Student: The target is a DUF1064 domain-containing protein from Burkholderiaceae. Its sequence is: ERDRWIELSRQLAAGEISDLERQVVFVLAESVVIDGRKKPALRYIADFVYERDGNTVIEDVKGMVTREYRIKRHLMAVRGLQIVEIK

The starting binder is this nanobody: QVQLQESGGGLVQAGGSLRLSCAASGTIFRINIMGWYRQAPGKQREWVAGIFKKGQSNYADFVKGRFTISRDNAKNTVFLQMNSLKPEDTAVYYCNRQSVPNPSEPLPWGKGTQVTVSS

Structure prediction before any mutation:
């Protein structure tokens, strides 16, 4: 993540991308009561979001694809939100 | 302060059409992904449609083919054209950004705009 941040920061300074944000939260499901207890909203946290040539890029720097990530990736895809996975 | 203002709702007969507007202020419109949501009485708020800054759009299955989301970036405005309305579309409609910076506070919802579809 740090190496990718450094590279994206360089691209931002060079004007190659714009609107760079890190640790961006997407709410996949609102909070809900289960068995009398309020459960927090289901969230996906993208490592980076930025604009390149007018297109929104959502990046995740991955060392390992967990089961939880695969579920969240699926829910993002249902909304047309594609994640660029960085090795 | 970040503010969202929804308008354009009303009472319409089944099969009719409405066009909703969402004026965004502050830094909200710099975000790249805007969405429309709705909440019927006694139900949870649900995502209806989303739109990217460049105009790419996506829809929930229950509205696909009937609703069209669009945006005017110069006016900081997002629209929802709703056609072939059904009584089950009755809800308060809200706009919001689909993402927020972590660990920031969740983006506040506006008052919404009521859509009532009579049979």
């Amino acid at each position: 993540e740090r190496d990718r941040w450094i590279e994206l920061s360089r691209q931002l300074a060079a004007g190659e991308i714009s609107d760079l944000e890190r640790q961006v939260v997407f709410v996949l499901a609102e909070s809900v009561v289960i068995d009398g207890r309020k459960k927090p909203a289901l969230r996906y946290i993208a490592d980076f979001v930025y604009e390149r040539d007018g297109n929104t890029v959502i990046e995740d720097v991955k060392g390992m694809v967990t089961r939880e990530y695969r579920i969240k990736r699926h829910l993002m895809a249902v909304r047309g939100l594609q994640i660029v996975e960085i090795k | 302060q970040v503010q969202l203002q929804e308008s354009g709702g009303g009472l319409v007969q089944a099969g009719g059409s409405l066009r909703l507007s969402c004026a965004a202020s502050g830094t909200i419109f710099r975000i790249n992904i805007m969405g429309w949501y709705r909440q019927a009485p006694g139900k949870q708020r649900e995502w209806v449609a989303g739109i990217f800054k460049k105009g790419q759009s996506n829809y929930a299955d229950f509205v696909k083919g009937r609703f069209t989301i669009s945006r005017d970036n110069a006016k900081n405005t997002v629209f929802l054209q709703m056609n072939s309305l059904k009584p089950e579309d009755t809800a308060v409609y809200y706009c919001n950004r689909q993402s927020v910076p972590n660990p920031s506070e969740p983006l506040p919802w506006g008052k919404g705009t009521q859509v009532t579809v009579s049979s």

Where does it sit?

Tutor: Against a largely hydrophobic patch around target Val25, Phe26 and Leu81, bordered by charged residues. The binder's CDR3 loop pairs its backbone with the strand carrying Val25, while Ile33 in CDR1 and Phe52 in CDR2 cover target Thr56 and Leu81. All structures and binding outcomes here are computed, not measured.

Student: What happens with binder substitutions p.Ile31Thr and p.Val100Gly?

Tutor: Predicted binding is essentially unchanged, so the starting design stays. In CDR1, Thr31 just grazes target Glu21. In CDR3, Gly100 loses side-chain contact with target Val25 but keeps the backbone hydrogen bond, which needs no side chain.

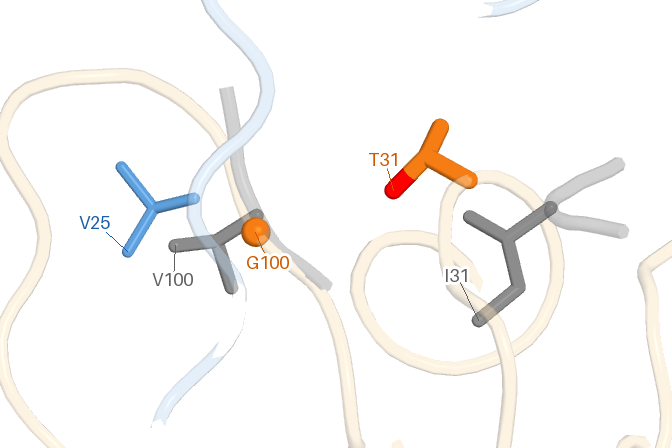
Substitutions p.Ile31Thr and p.Val100Gly with target Val25, showing old side chains in gray, new ones in orange and target residues in blue. Each close-up shows one of several predicted models, with close polar atoms joined by dashes; the text goes by what most predictions agree on, which may be fewer bonds.

Student: And p.Gln98Leu, p.Ser99Val and p.Asn102Thr, all in CDR3?

Tutor: The variant ranks about the same and is not kept. Leu98 gains a backbone hydrogen bond with target Val27, and Val99 adds contact with target Val24, but Thr102 loses the backbone bond to target Gln23. The gains and losses may cancel.

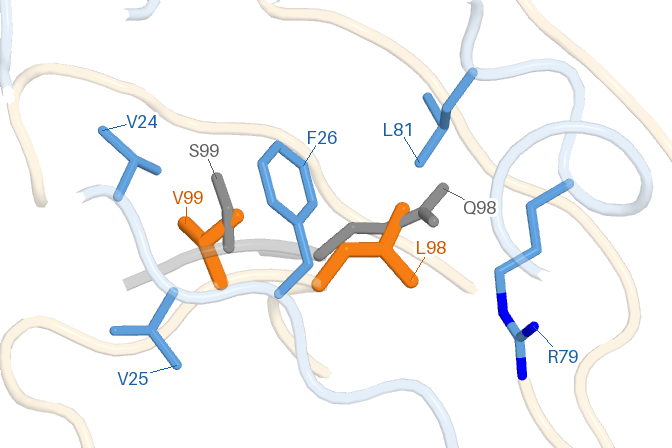
Substitutions p.Gln98Leu and p.Ser99Val with target Val24, Val25 and Phe26.

Student: What about p.Ser99Val with p.Asn102Leu?

Tutor: Predicted affinity falls. Ser99 originally rests against target Phe26, and Asn102 against target Gln23 and Val25. The variant cannot be placed reliably, so its contacts offer no explanation.

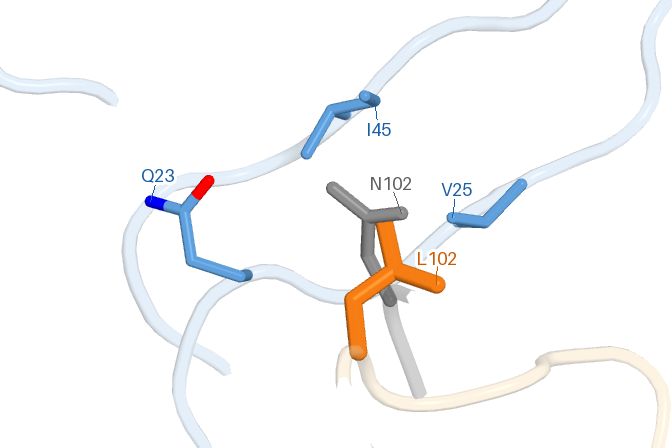
Substitution p.Asn102Leu with target Gln23, Val25 and Ile45.

Student: Suppose p.Gln98Glu, p.Ser99Val and p.Val100Gly come together?

Tutor: They are predicted to weaken binding, and the complex is uncertain. Gln98 lies at the edge of the target's hydrophobic patch, where a charge might be costly, though its effect isn't isolated.

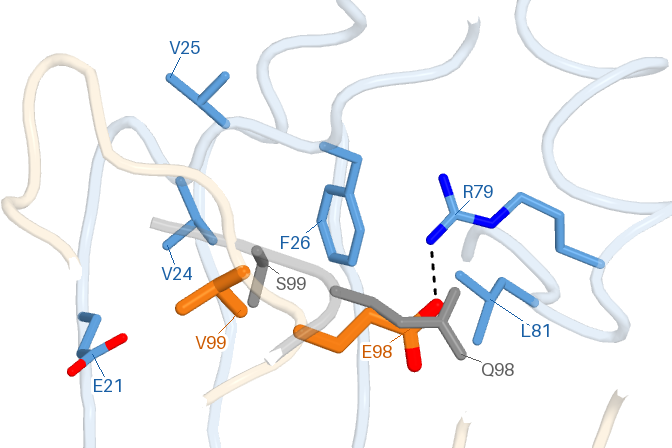
Substitutions p.Gln98Glu and p.Ser99Val with target Phe26, Arg79 and Leu81.

Student: How do p.Phe52Ile, p.Arg97Tyr and p.Val100Asp fare?

Tutor: That variant ranks lower, with no dependable structure. Arg97 in CDR3 has no stable contact to lose. Removing the ring beside target Leu81, or putting an acid against target Val25, could be responsible.

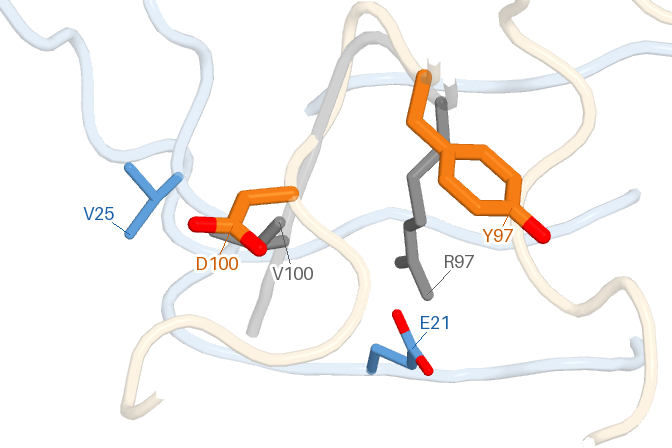
Substitutions p.Arg97Tyr and p.Val100Asp with target Glu21 and Val25.

Student: And p.Asn58Gly with p.Val100Gly?

Tutor: Predicted binding is reduced, and the new arrangement is unclear. Gly100 is tolerated in an earlier combination, so suspicion falls on losing Asn58, a CDR2 residue lying against target Arg79.

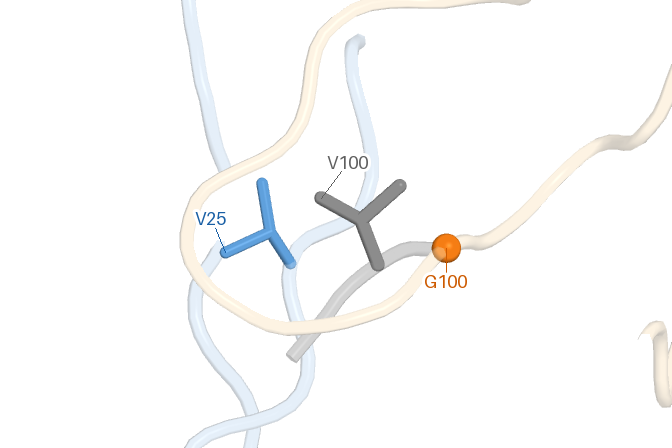
Substitution p.Val100Gly with target Val25.

Student: What do p.Ile33Leu and p.Gln98Met do?

Tutor: Predicted affinity rises, making this the best design so far. Leu33 keeps target Phe26 and Leu81 while leaving Thr56, and Met98, like glutamine, only brushes the patch. A less polar side chain may suit that surface, but the contacts don't clearly explain the gain, and neither substitution is tested alone.

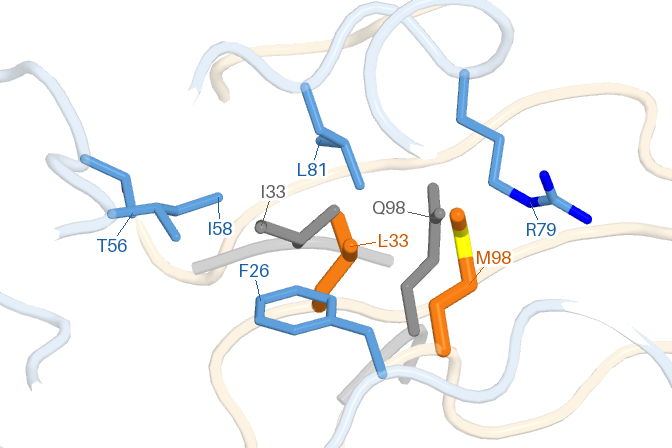
Substitutions p.Ile33Leu and p.Gln98Met with target Phe26, Thr56, Arg79 and Leu81.

Student: From there, what about p.Leu33His, p.Phe52Tyr and p.Lys53Asp?

Tutor: Predicted affinity is far lower, with no trustworthy placement. Two hydrophobic residues covering target Leu81 become more polar, and CDR2's Lys53, which forms a salt bridge with target Asp19, reverses its charge. Any of these could hurt.

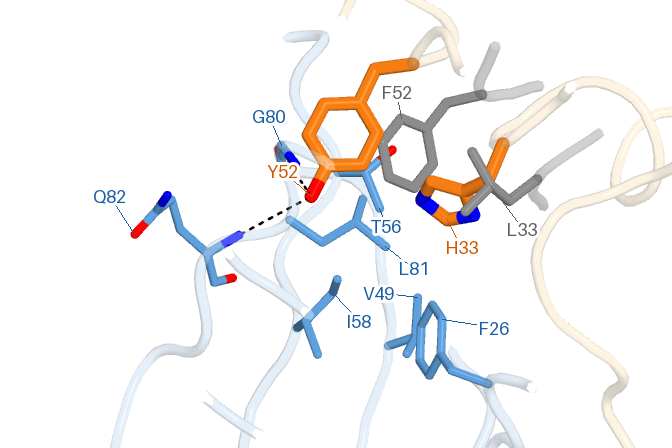
Substitutions p.Leu33His and p.Phe52Tyr with target Phe26, Thr56 and Leu81.

Student: What does p.Asn58Gly do alone?

Tutor: It ranks lower. Asn58 lightly touches target Arg79, Gly80 and Leu81, whereas glycine makes no lasting contact. Those touches may matter, or glycine may loosen CDR2.

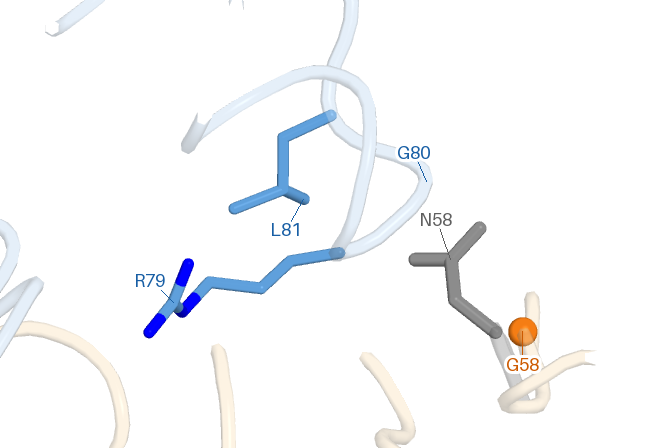
Substitution p.Asn58Gly with target Arg79, Gly80 and Leu81.

Student: And p.Phe52Ile with p.Asn102Asp?

Tutor: Predicted affinity falls sharply. The pair alters both the ring over target Thr56 and Leu81 and the residue bonded to target Gln23. Without a reliable structure, the blame can't be divided.

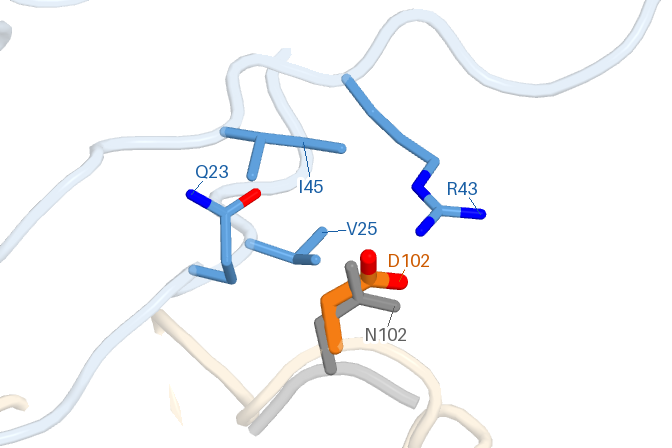
Substitution p.Asn102Asp with target Gln23, Val25 and Arg43.

Student: How about p.Asn58Gln, p.Met98Phe and p.Ser99Arg?

Tutor: The variant ranks far lower, and its position is unresolved. All three side chains grow, so crowding is plausible, particularly where arginine replaces the small serine against target Phe26.

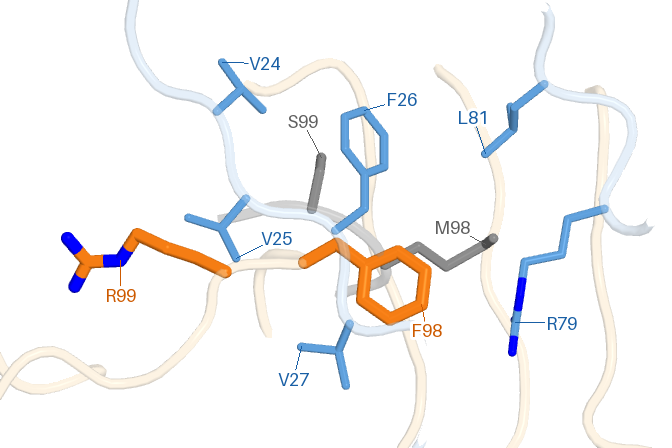
Substitutions p.Met98Phe and p.Ser99Arg with target Val25, Phe26 and Arg79.

Student: What about p.Gln56Leu in CDR2?

Tutor: Predicted binding is reduced. Gln56 hydrogen-bonds to the backbone of target Thr56, which leucine's side chain cannot do. The salt bridge from binder Lys53 to target Asp19 also disappears, and both losses probably contribute.

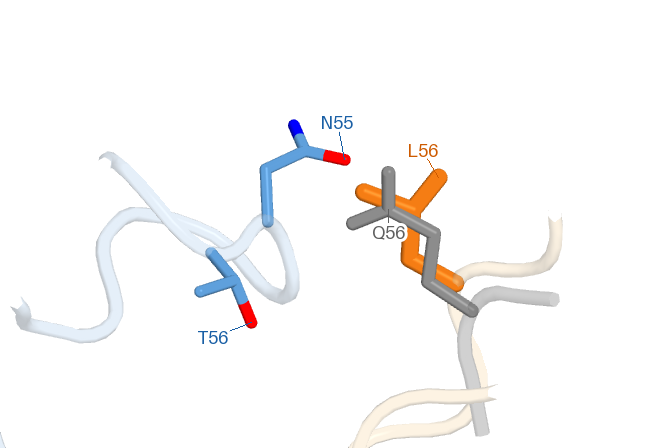
Substitution p.Gln56Leu with target Asn55 and Thr56.

Student: And p.Ser99Ala, p.Val100Gly and p.Ser104Gly in CDR3?

Tutor: They are predicted to strengthen binding greatly, and all three join the best design so far. Ala99 still meets target Phe26, Gly100 keeps its backbone bond to target Val25, and Gly104 now skims target Val25 and Arg43. In CDR1, Phe29 gains contact with target Glu21 and Val24, and Arg30 with target Asp19. A slimmer CDR3 may let the binder settle closer, though no single substitution can take the credit.

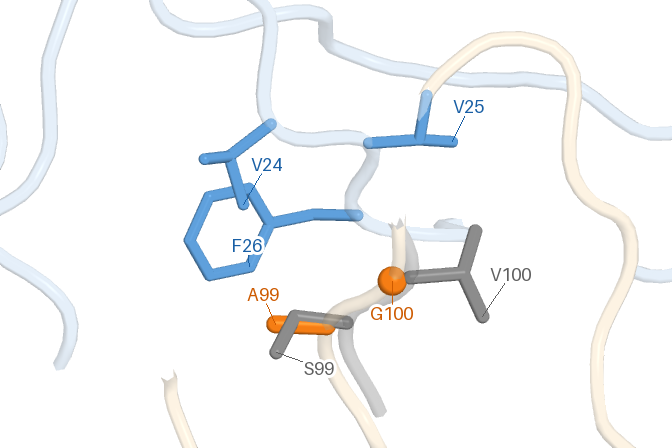
Substitutions p.Ser99Ala and p.Val100Gly with target Val24, Val25 and Phe26.

Student: On that background, what do p.Arg30Asn, p.Ala99Ser and p.Pro106Ile do?

Tutor: Predicted affinity is lower. Asn30 loses arginine's salt bridge with target Glu21, and neighbouring Phe29 and Ile31 lose contacts too. In CDR3, Ile106 gives up proline's contact with target Val27, while Ser99 still meets target Phe26. The losses in both loops are the likely cause.

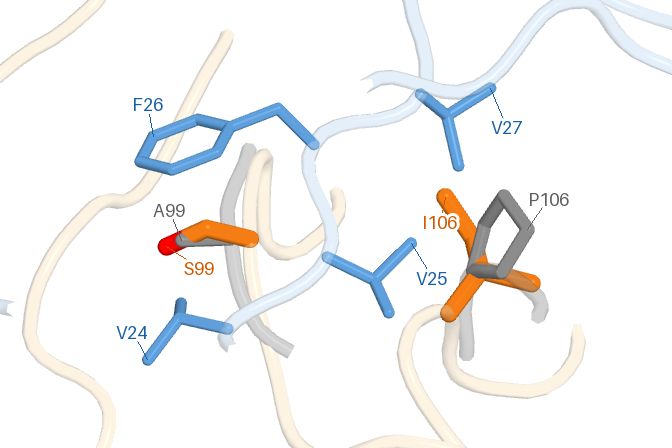
Substitutions p.Ala99Ser and p.Pro106Ile with target Phe26 and Val27.

Student: What about p.Pro106Val?

Tutor: It ranks higher and becomes the best design so far. Val106 keeps the contact with target Val27. Nearby, Glu105 settles against target Val25 and Val27, and Asn102 trades its bond with target Gln23 for one with target Arg43. Replacing rigid proline may let the loop adjust. Isoleucine's loss of contact could reflect its extra bulk or the substitutions accompanying it.

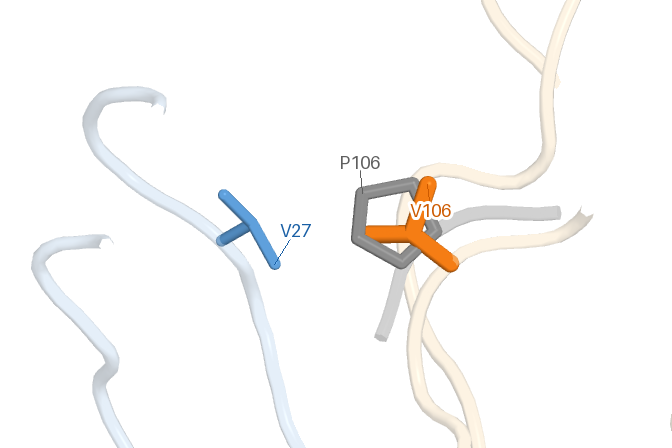
Substitution p.Pro106Val with target Val27.

Student: And p.Ala99Ile?

Tutor: Predicted binding is greatly reduced, and no convincing complex emerges. Alanine sits against target Phe26, probably with too little room for isoleucine. Valine fits there in one earlier combination, so the size limit may depend on the surrounding loop.

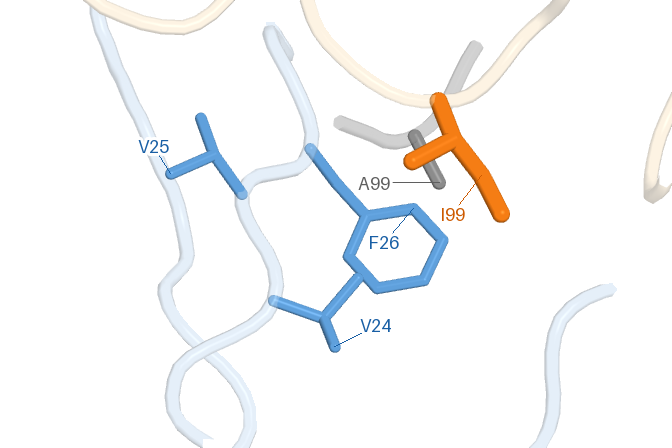
Substitution p.Ala99Ile with target Val24, Val25 and Phe26.

Student: Which design is best overall?

Tutor: The one carrying p.Ile33Leu, p.Gln98Met, p.Ser99Ala, p.Val100Gly, p.Ser104Gly and p.Pro106Val. It ranks far above the start, with a confidently predicted interface. Its sequence is: QVQLQESGGGLVQAGGSLRLSCAASGTIFRINLMGWYRQAPGKQREWVAGIFKKGQSNYADFVKGRFTISRDNAKNTVFLQMNSLKPEDTAVYYCNRMAGPNPGEVLPWGKGTQVTVSS

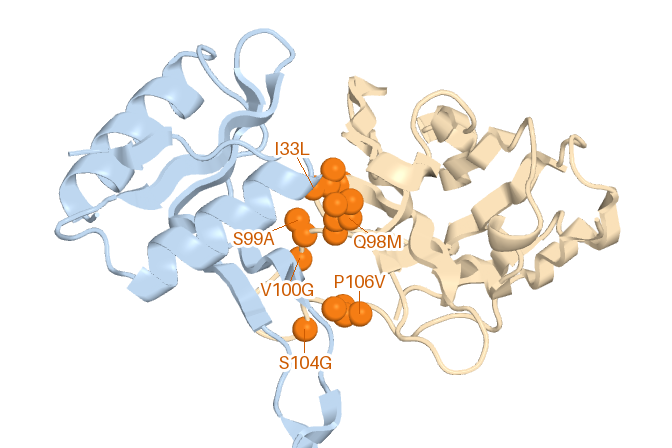
The final complex, with the target pale blue, the binder pale orange and side chains that differ from the start as orange spheres.

Student: So what does this target want from a binder?

Tutor: The predictions favor a hydrophobic core, with binder Leu33 over target Phe26 and Leu81, and binder Phe52 over target Thr56 and Leu81. Along the target strand they favor a compact CDR3: Ala99 against target Phe26, Gly100 bonded through its backbone to target Val25, and Val106 against target Val27. Binder Trp47, Asn58 and Met98 gather around target Arg79.

At the rim they favor complementary charges, with binder Arg30, Arg45, Lys53 and Glu105 pairing with target Glu21, Glu30, Asp19 and Arg43, respectively, along with hydrogen-bonding side chains at binder positions 56 and 102.

Single substitutions argue against bulk at binder position 99, glycine at 58 and leucine at 56. Combined ones suggest, less certainly, avoiding added charge or polarity over the hydrophobic patch, replacement of Phe52, and loss of the rim's salt bridges.